# Nanobody edits against a bacterial cytosolic protein

Target, a cytosolic protein from bacteria: MGIFTRFKKQIETSDQNTDDSLKTHYYKATFNQLFQSVEKIFHDDADCQVITVSKDHGEIAVEVKKPIPCFLIITVVSVKSMETAVDFNISSEKFSLVGINPVLKTRITAYYKRIGQLHNLIGIKKNS

Starting nanobody, numbered sequentially along its chain: QVQLQESGGGLVQAGGSLRLSCAASGSNYEIIIMGWYRQAPGKLRELVAAISRDGRTRYADSVKGRFTISRDNAKNTVYLQMNSLKAEDTAVYYCNAIAKRGSKYSFYWGQGTQVTVSS

In silico complex, binder last:
Amino acid sequence: MGIFTRFKKQIETSDQNTDDSLKTHYYKATFNQLFQSVEKIFHDDADCQVITVSKDHGEIAVEVKKPIPCFLIITVVSVKSMETAVDFNISSEKFSLVGINPVLKTRITAYYKRIGQLHNLIGIKKNS
Amino acid sequence: QVQLQESGGGLVQAGGSLRLSCAASGSNYEIIIMGWYRQAPGKLRELVAAISRDGRTRYADSVKGRFTISRDNAKNTVYLQMNSLKAEDTAVYYCNAIAKRGSKYSFYWGQGTQVTVSS
């Protein structure tokens, strides 16, 4: 994590992320199972408001109200029949002199943990 | 980068109607969600309505049955038809867009347009 990353208002997960906690997580579940679970997690979260759901694109858009208002896109992608990936893109408009990035990272890792309570984590992809 | 231009706000009598428009411009982005938020003085900004590129919609409970969101996918323009307006609908209305370029998502806001509902 570079010195200026602490002040970035946006984090995305990906296989190429240099932070392993922010790499794409892969679960032992079908697309339908994982998408349904993710949709339910966010519908049931009192701090979140689901804006739209696009199952055809594997996308869920969420407004997170607390502790810091932000927008969240969850992407669910089938890799094969029992291997499905979840990615997050989170963004906040709030300016913060103390840096907002660690708060956003903590939310993403907490969401991955909640998904892992419902579906077995296969892992992340290590860079060769 | 995406730019959003709202239009259609103004003063209207209670029970009346307004139609807001928001055009998204920019290059190399696909707009996946457009929507409207509003903020009244002393209140937090709240979602009014949103529409995905798939045409799926969401409405705040306070506007269901009175407001209709629609989208012209070819023009990246969203419309909000506001019927049966009430004093409580008075607010600055902000257009919002969520755009995608490859795997990256970006979030954009318009400047806002005032809607004032008089008795």

All structures and binding changes here were computed from a prediction of each variant's interface, and none was measured.

## CDR3 and CDR2 on the target's strands

The first mutant carried Phe107→Ser in CDR3, where the ring had rested on target Phe71, Ile73 and Ser91. Of the two, the starting design was the better predicted binder, and it stayed the running best. The mutant could not be placed reliably on the target, probably because serine is too small and polar to cover this largely hydrophobic patch.

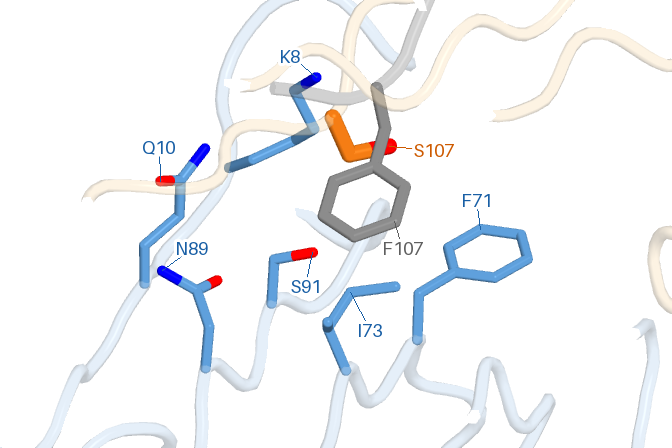
Phe107→Ser near target Phe71, Ile73 and Ser91, with the old side chain gray, the new one orange and target residues blue. Here and below, any dashes link polar atoms that lie close in one sampled model; a bond that most other predictions lack is treated as absent in the text.

Ser52→Leu changed a CDR2 residue that lay against target Thr52. The edit compromised predicted affinity and was dropped. No dependable binding mode emerged, which suggests that the site had little room for a larger side chain.

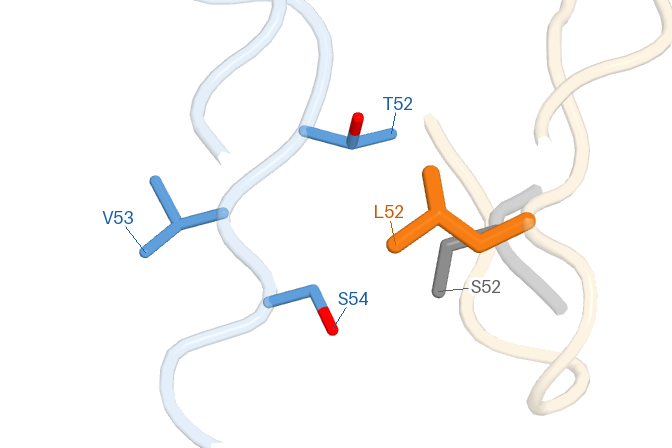
Ser52→Leu beside target Thr52, Val53 and Ser54.

Tyr105→Asp replaced a CDR3 residue that touched target Glu59, Ile73 and Asn89, hydrogen-bonding to Glu59 and, through its backbone, to Gln10. This mutant was probably a far worse binder by the prediction. Its position on the target was uncertain. A carboxylate would plausibly be repelled by Glu59 and be costly to bury against Ile73.

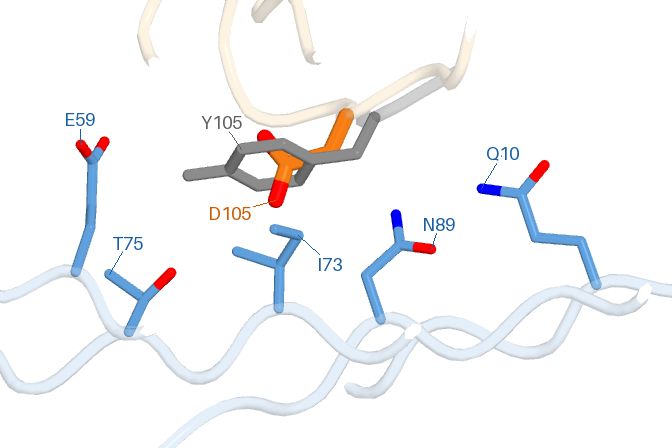
Tyr105→Asp among target Gln10, Glu59, Ile73 and Asn89.

Arg58→Gln in CDR2 came together with Ile98→Leu in CDR3. The arginine had lain along target Val50 and Ile51, hydrogen-bonding to the Val50 backbone, while the isoleucine had met target Ile73. The pair seemed to hurt modelled binding badly. There was no trustworthy complex to inspect, and the loss could not be assigned to either edit.

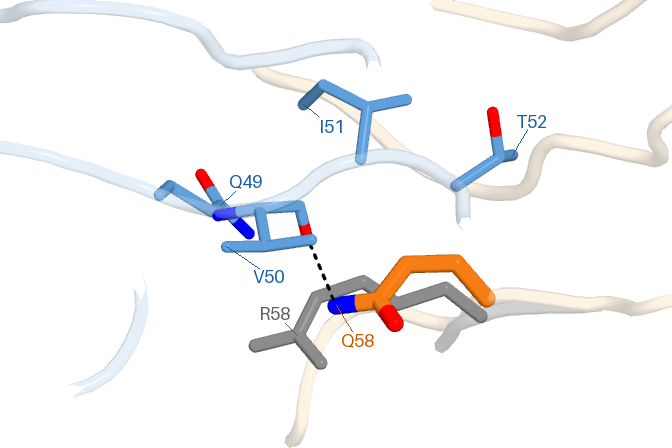
Arg58→Gln beside target Gln49, Val50 and Ile51.

Tyr105→Asn again removed the ring that touched target Glu59, Ile73 and Asn89. Predicted binding held steady, and the running best was unchanged. The asparagine gave up Glu59 but still met Ile73 and Asn89, and its backbone hydrogen-bonded to Gln10 and Asn89. Binder Ile32 also settled against Glu59. Since asparagine and aspartate are similar in size, charge was the likely problem with aspartate.

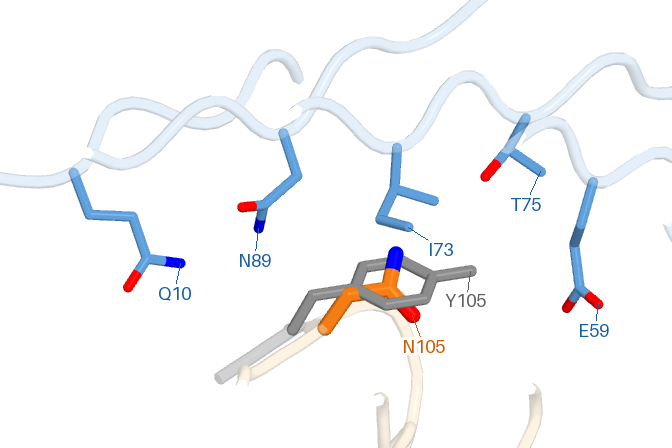
Tyr105→Asn among target Gln10, Glu59, Ile73 and Asn89.

Arg58→Ile took away the side chain that ran along target Val50 and Ile51. Neither this mutant nor the running best was the clearly better predicted binder, so arginine stayed. Isoleucine leaned on target Gln49 and Ile51 without the hydrogen bond to Val50. Elsewhere, binder Lys104 lay closer against target Glu12, and binder Arg45 lost its salt bridge to target Glu93. Gains and losses apparently cancelled.

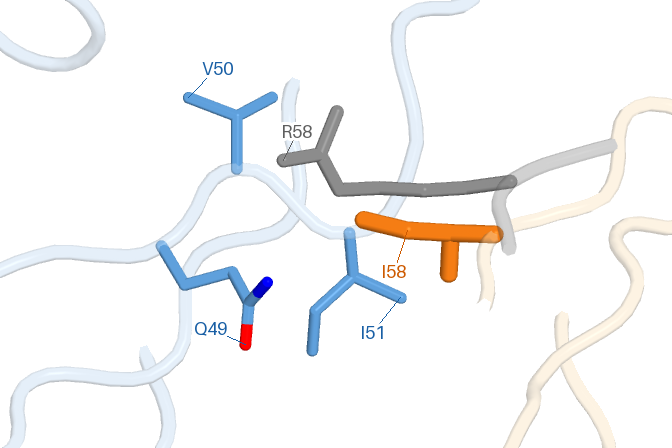
Arg58→Ile beside target Gln49, Val50 and Ile51.

## CDR1 and the loops around target Glu59

Ile32→Tyr altered a CDR1 residue that only grazed target Glu59. The edit severely compromised predicted affinity and was discarded. The complex could no longer be modelled with confidence. A light contact evidently need not mean spare room, and the ring may have crowded the interface.

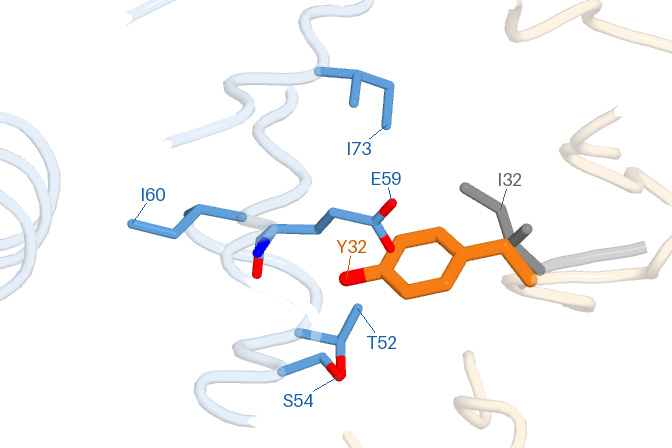
Ile32→Tyr near target Thr52, Glu59 and Ile73.

The next mutant combined Asp54→Tyr in CDR2 with Tyr105→Gln. The aspartate had hydrogen-bonded to target Ser54 but sat near the like charge of target Asp56, and the tyrosine had touched target Glu59, Ile73 and Asn89. The prediction marked this as a probable improvement, and it became the running best with both edits.

The nanobody shifted on the target. Its Tyr54 lay across target Ser54, His57 and Glu59, while Gln105 stayed on Ile73 and Asn89. Binder Ile33 reached target Ala61, and binder Tyr37 hydrogen-bonded to target Glu63. Binder Arg53, Lys100 and Phe107 lost contacts with target His57, Glu59 and Ile73, respectively. Relief of charge repulsion and the new ring contacts may have helped, but this mutant alone could not separate the edits.

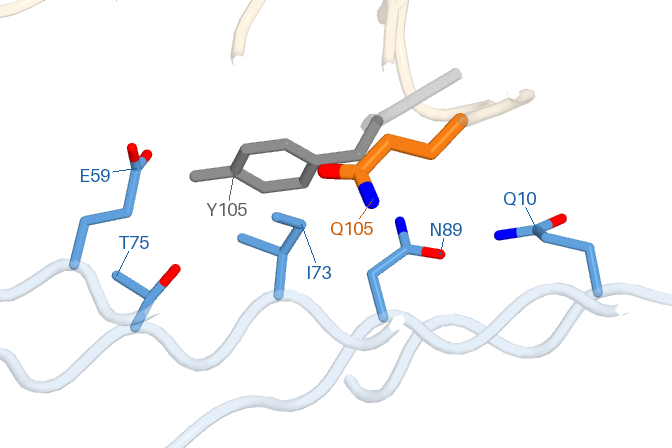
Tyr105→Gln among target Gln10, Glu59, Ile73 and Asn89.

Ile32→His replaced a side chain that now brushed target Glu59 and Ile73. It seemed to hurt predicted binding and was not kept. Histidine hydrogen-bonded to Glu59 and rested on Ile73, but binder Arg53 lost its salt bridge to Glu59. The new bond may have displaced a more useful one.

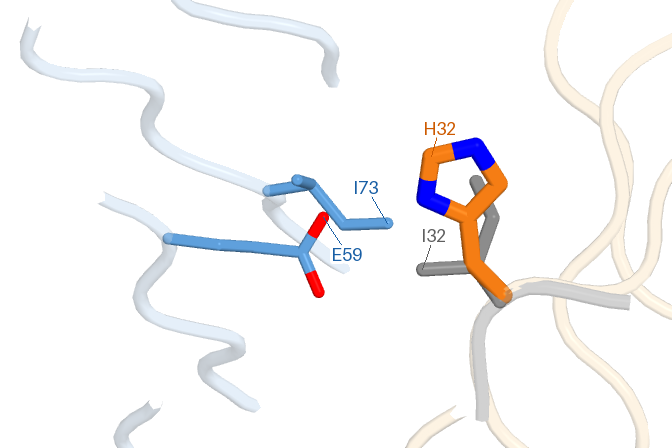
Ile32→His between target Glu59 and Ile73.

Tyr54→Ser removed the ring lying over target Ser54, His57 and Glu59. Predicted binding deteriorated sharply against the running best. The mutant found no convincing placement, suggesting that the shifted interface relied on the ring's broad surface and needed more here than the absence of a negative charge.

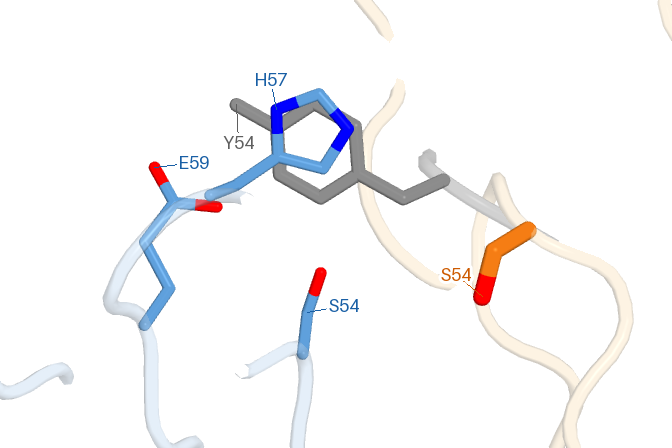
Tyr54→Ser beside target Ser54, His57 and Glu59.

## The Val50 to Ser54 strand and the Asn89 patch

Ala50→Thr enlarged a CDR2 residue that made only slight contact with target Ile51 and Thr52. Of the two designs, the running best was by far the better predicted binder. The mutant's placement was unreliable, perhaps because a branched side chain could not fit so near the target strand.

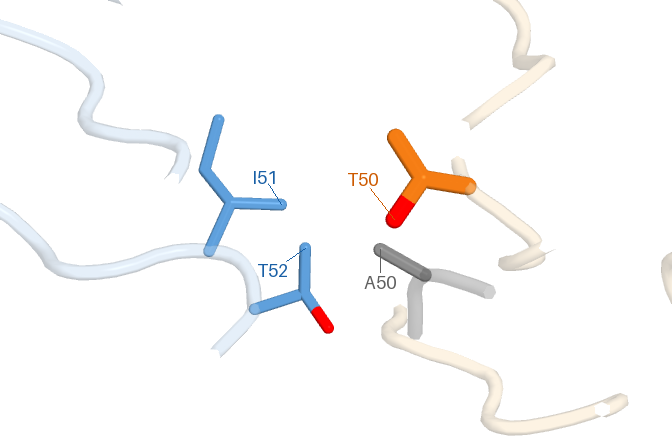
Ala50→Thr facing target Ile51 and Thr52.

Arg58→Asn shortened the residue that touched target Val50 and Ile51 and hydrogen-bonded to the Val50 backbone. The edit boosted predicted affinity and joined the running best. Asparagine kept the contact with Ile51 and hydrogen-bonded to the backbones of both Val50 and Ile51, although binder Tyr37 lost its bond to target Glu63. A short amide can both donate and accept hydrogen bonds, and its reach probably suited this exposed backbone.

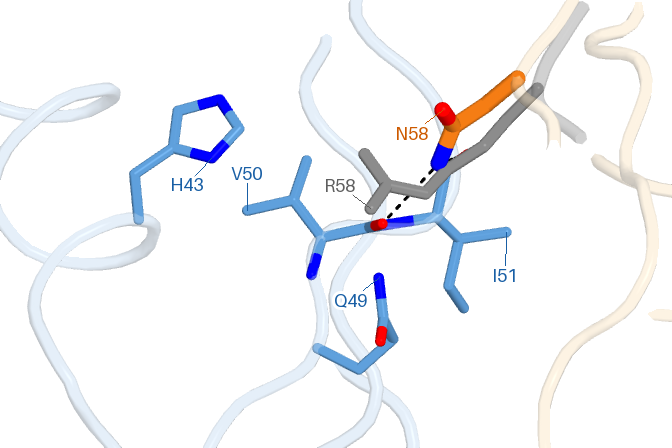
Arg58→Asn beside target Gln49, Val50 and Ile51.

Gln105→Tyr restored the starting residue. By then the glutamine lay against target Ile73 and Asn89 and hydrogen-bonded to Ser91 and the Asn89 backbone. The reversion was probably a worse binder, going by the prediction, so glutamine stayed. Tyrosine still touched Ile73 and Asn89 but made neither bond. Binder Ile33 also left target Thr52, and binder Lys100 lost a salt bridge to target Glu12. This isolated a benefit of glutamine in this background, likely from its hydrogen bonds.

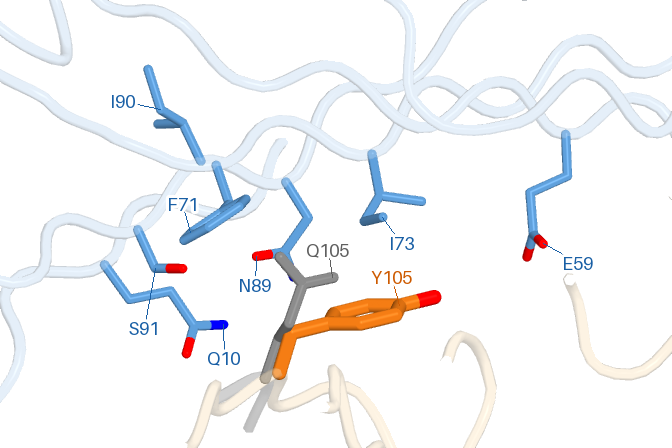
Gln105→Tyr near target Ile73, Asn89 and Ser91.

Ser52→Tyr replaced a serine that sat against target Thr52 and now also hydrogen-bonded to target Ser54. It seemed to hurt modelled binding greatly and was rejected. As with leucine, no credible complex resulted, consistent with a tight site that suits a small side chain.

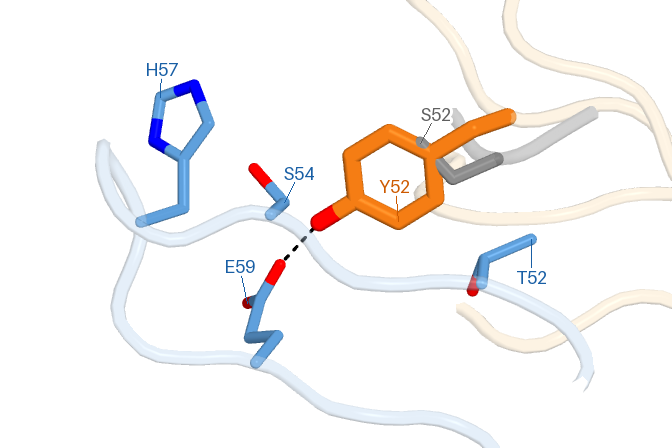
Ser52→Tyr near target Thr52, Ser54, His57 and Glu59.

Ile33→Thr changed a CDR1 residue that lay against target Thr52 and Ala61. Predicted binding improved over the running best, and the edit was carried forward. Threonine traded those contacts for a hydrogen bond to Thr52. Binder Ala50 closed on target Ile51, and binder Asn96 on target Phe71. The smaller side chain probably let the surfaces approach while giving the target's hydroxyl a partner.

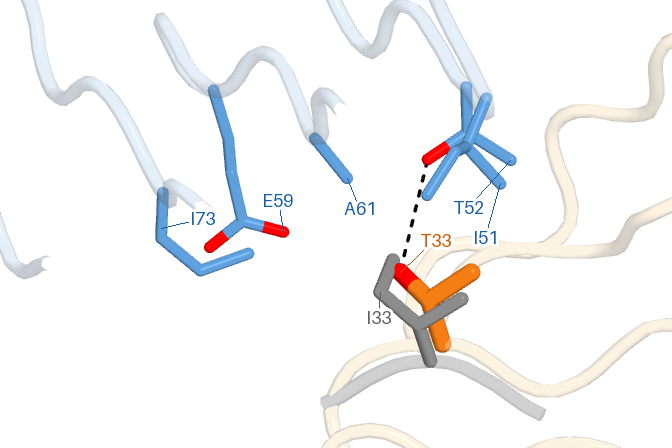
Ile33→Thr near target Ile51, Thr52 and Ala61.

## The loops at target His57 and Gln10

Tyr54→Val again removed the ring covering target Ser54, His57 and Glu59. The running best was much the better predicted binder and was retained. Valine reached only target Ser54. Binder Arg56 lost both its contact with that serine and its salt bridge to target Asp56, and binder Asn96 left target Phe71. New contacts from binder Tyr37, Arg45 and Arg53 did not compensate. Valine was presumably too short to span the patch.

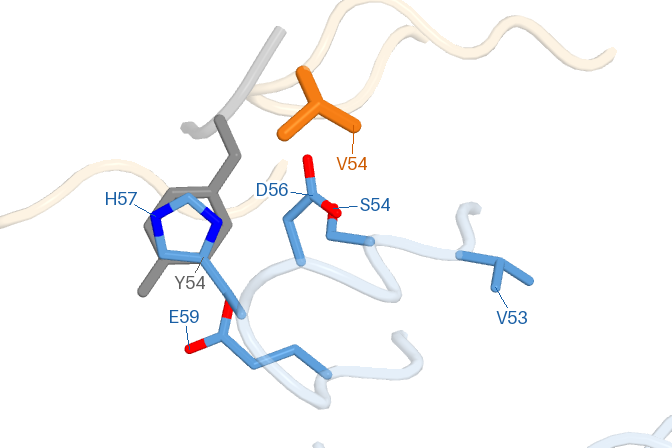
Tyr54→Val beside target Ser54, Asp56, His57 and Glu59.

Tyr54→Arg was paired with Ser106→Asp in CDR3. The tyrosine had covered target Ser54, His57 and Glu59, while the serine had scarcely reached target Ser91. Together the edits strongly compromised predicted affinity, and neither was kept.

Binder Arg54 met target His57 and formed a salt bridge with target Asp56, while Asp106 stayed peripheral. Binder Arg56 lost its own bridge to Asp56 and its contacts with target Val53 and Ser54, though binder Arg53, Ser103 and Trp109 gained contacts. The new arginine may simply have displaced its neighbour, but a cost from Asp106 could not be excluded.

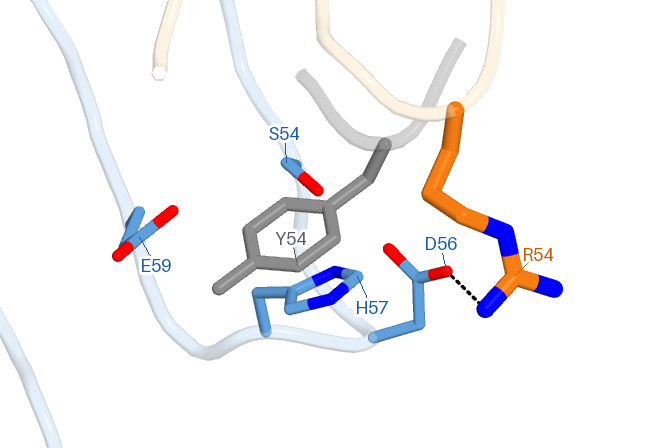
Tyr54→Arg beside target Ser54, Asp56, His57 and Glu59.

Ser103→Arg and Gln105→Lys were made together in CDR3. The serine's backbone had hydrogen-bonded to target Gln10 and Asn89, and the glutamine had touched target Ile73 and bonded to Asn89 and Ser91. The mutant was predicted to be a far worse binder and was set aside.

Arg103 lost those backbone bonds and only skimmed target Glu12, Ser14, Gln16 and Asn89. Lys105 stayed on Ile73 and Asn89, with backbone bonds to Gln10 and Ser91. Binder Ile32, Tyr54 and Asn96 lost contacts with target Ile73, Glu59 and Phe71, respectively, while binder Leu47 gained target Ile51. The long, charged side chains may have unsettled the loop, though neither could be blamed alone.

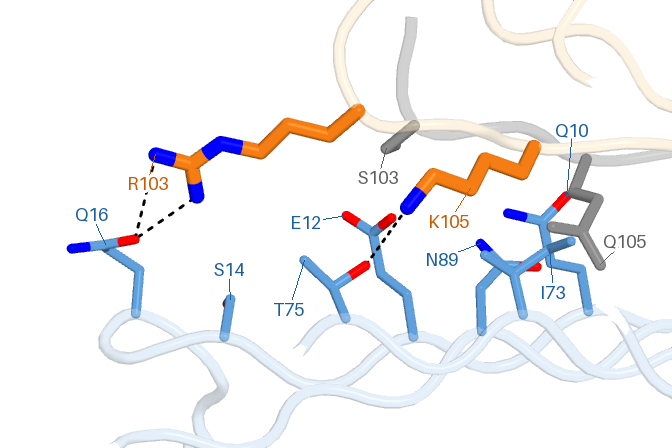
Gln105→Lys and Ser103→Arg near target Gln10, Glu12, Ile73 and Asn89.

## What this target wants from a binder

The overall best design carried Ile33→Thr, Asp54→Tyr, Arg58→Asn and Tyr105→Gln. It had a confidently modelled interface and was predicted to bind far better than the start.

Its sequence: QVQLQESGGGLVQAGGSLRLSCAASGSNYEIITMGWYRQAPGKLRELVAAISRYGRTNYADSVKGRFTISRDNAKNTVYLQMNSLKAEDTAVYYCNAIAKRGSKQSFYWGQGTQVTVSS

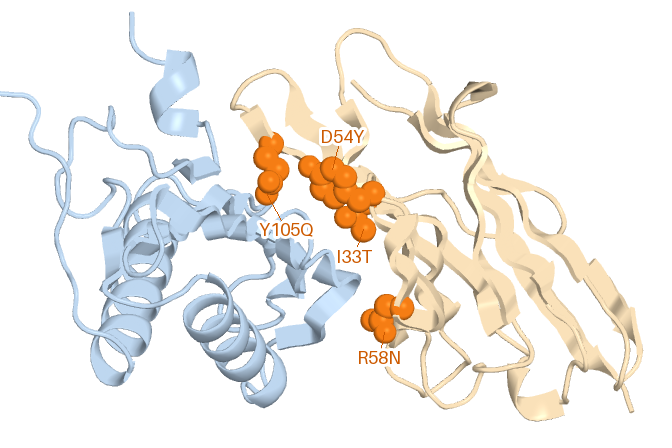
The whole final complex, with the target pale blue, the binder pale orange and side chains that differ from the start as orange spheres.

The predictions favored hydrophobic cover for target Phe71 and Ile73, supplied in the final design by binder Ile32, Ile98, Phe107 and Trp109. Of these, Ile32 and Phe107 were edited alone, and no replacement matched them. Beside that patch, a neutral amide at binder position 105 was preferred, with glutamine reaching target Asn89 and Ser91.

Along the target's Val50 to Ser54 strand, the predictions favored compact side chains: binder Asn58 for the exposed backbone, Thr33 for target Thr52, and small residues at 50 and 52. Binder position 54 did best with tyrosine spanning target Ser54, His57 and Glu59, flanked by binder Arg53 and Arg56 in salt bridges to target Glu59 and Asp56.

They disfavored added bulk at binder positions 50 and 52, rings at 32, serine or valine at 54, serine at 107 and aspartate at 105. Both double mutants that added positive charge also fared poorly, so the target's acidic residues were not reason enough to add arginine or lysine. The edits to avoid most were those that crowded the strand or made a new contact at the expense of an established one.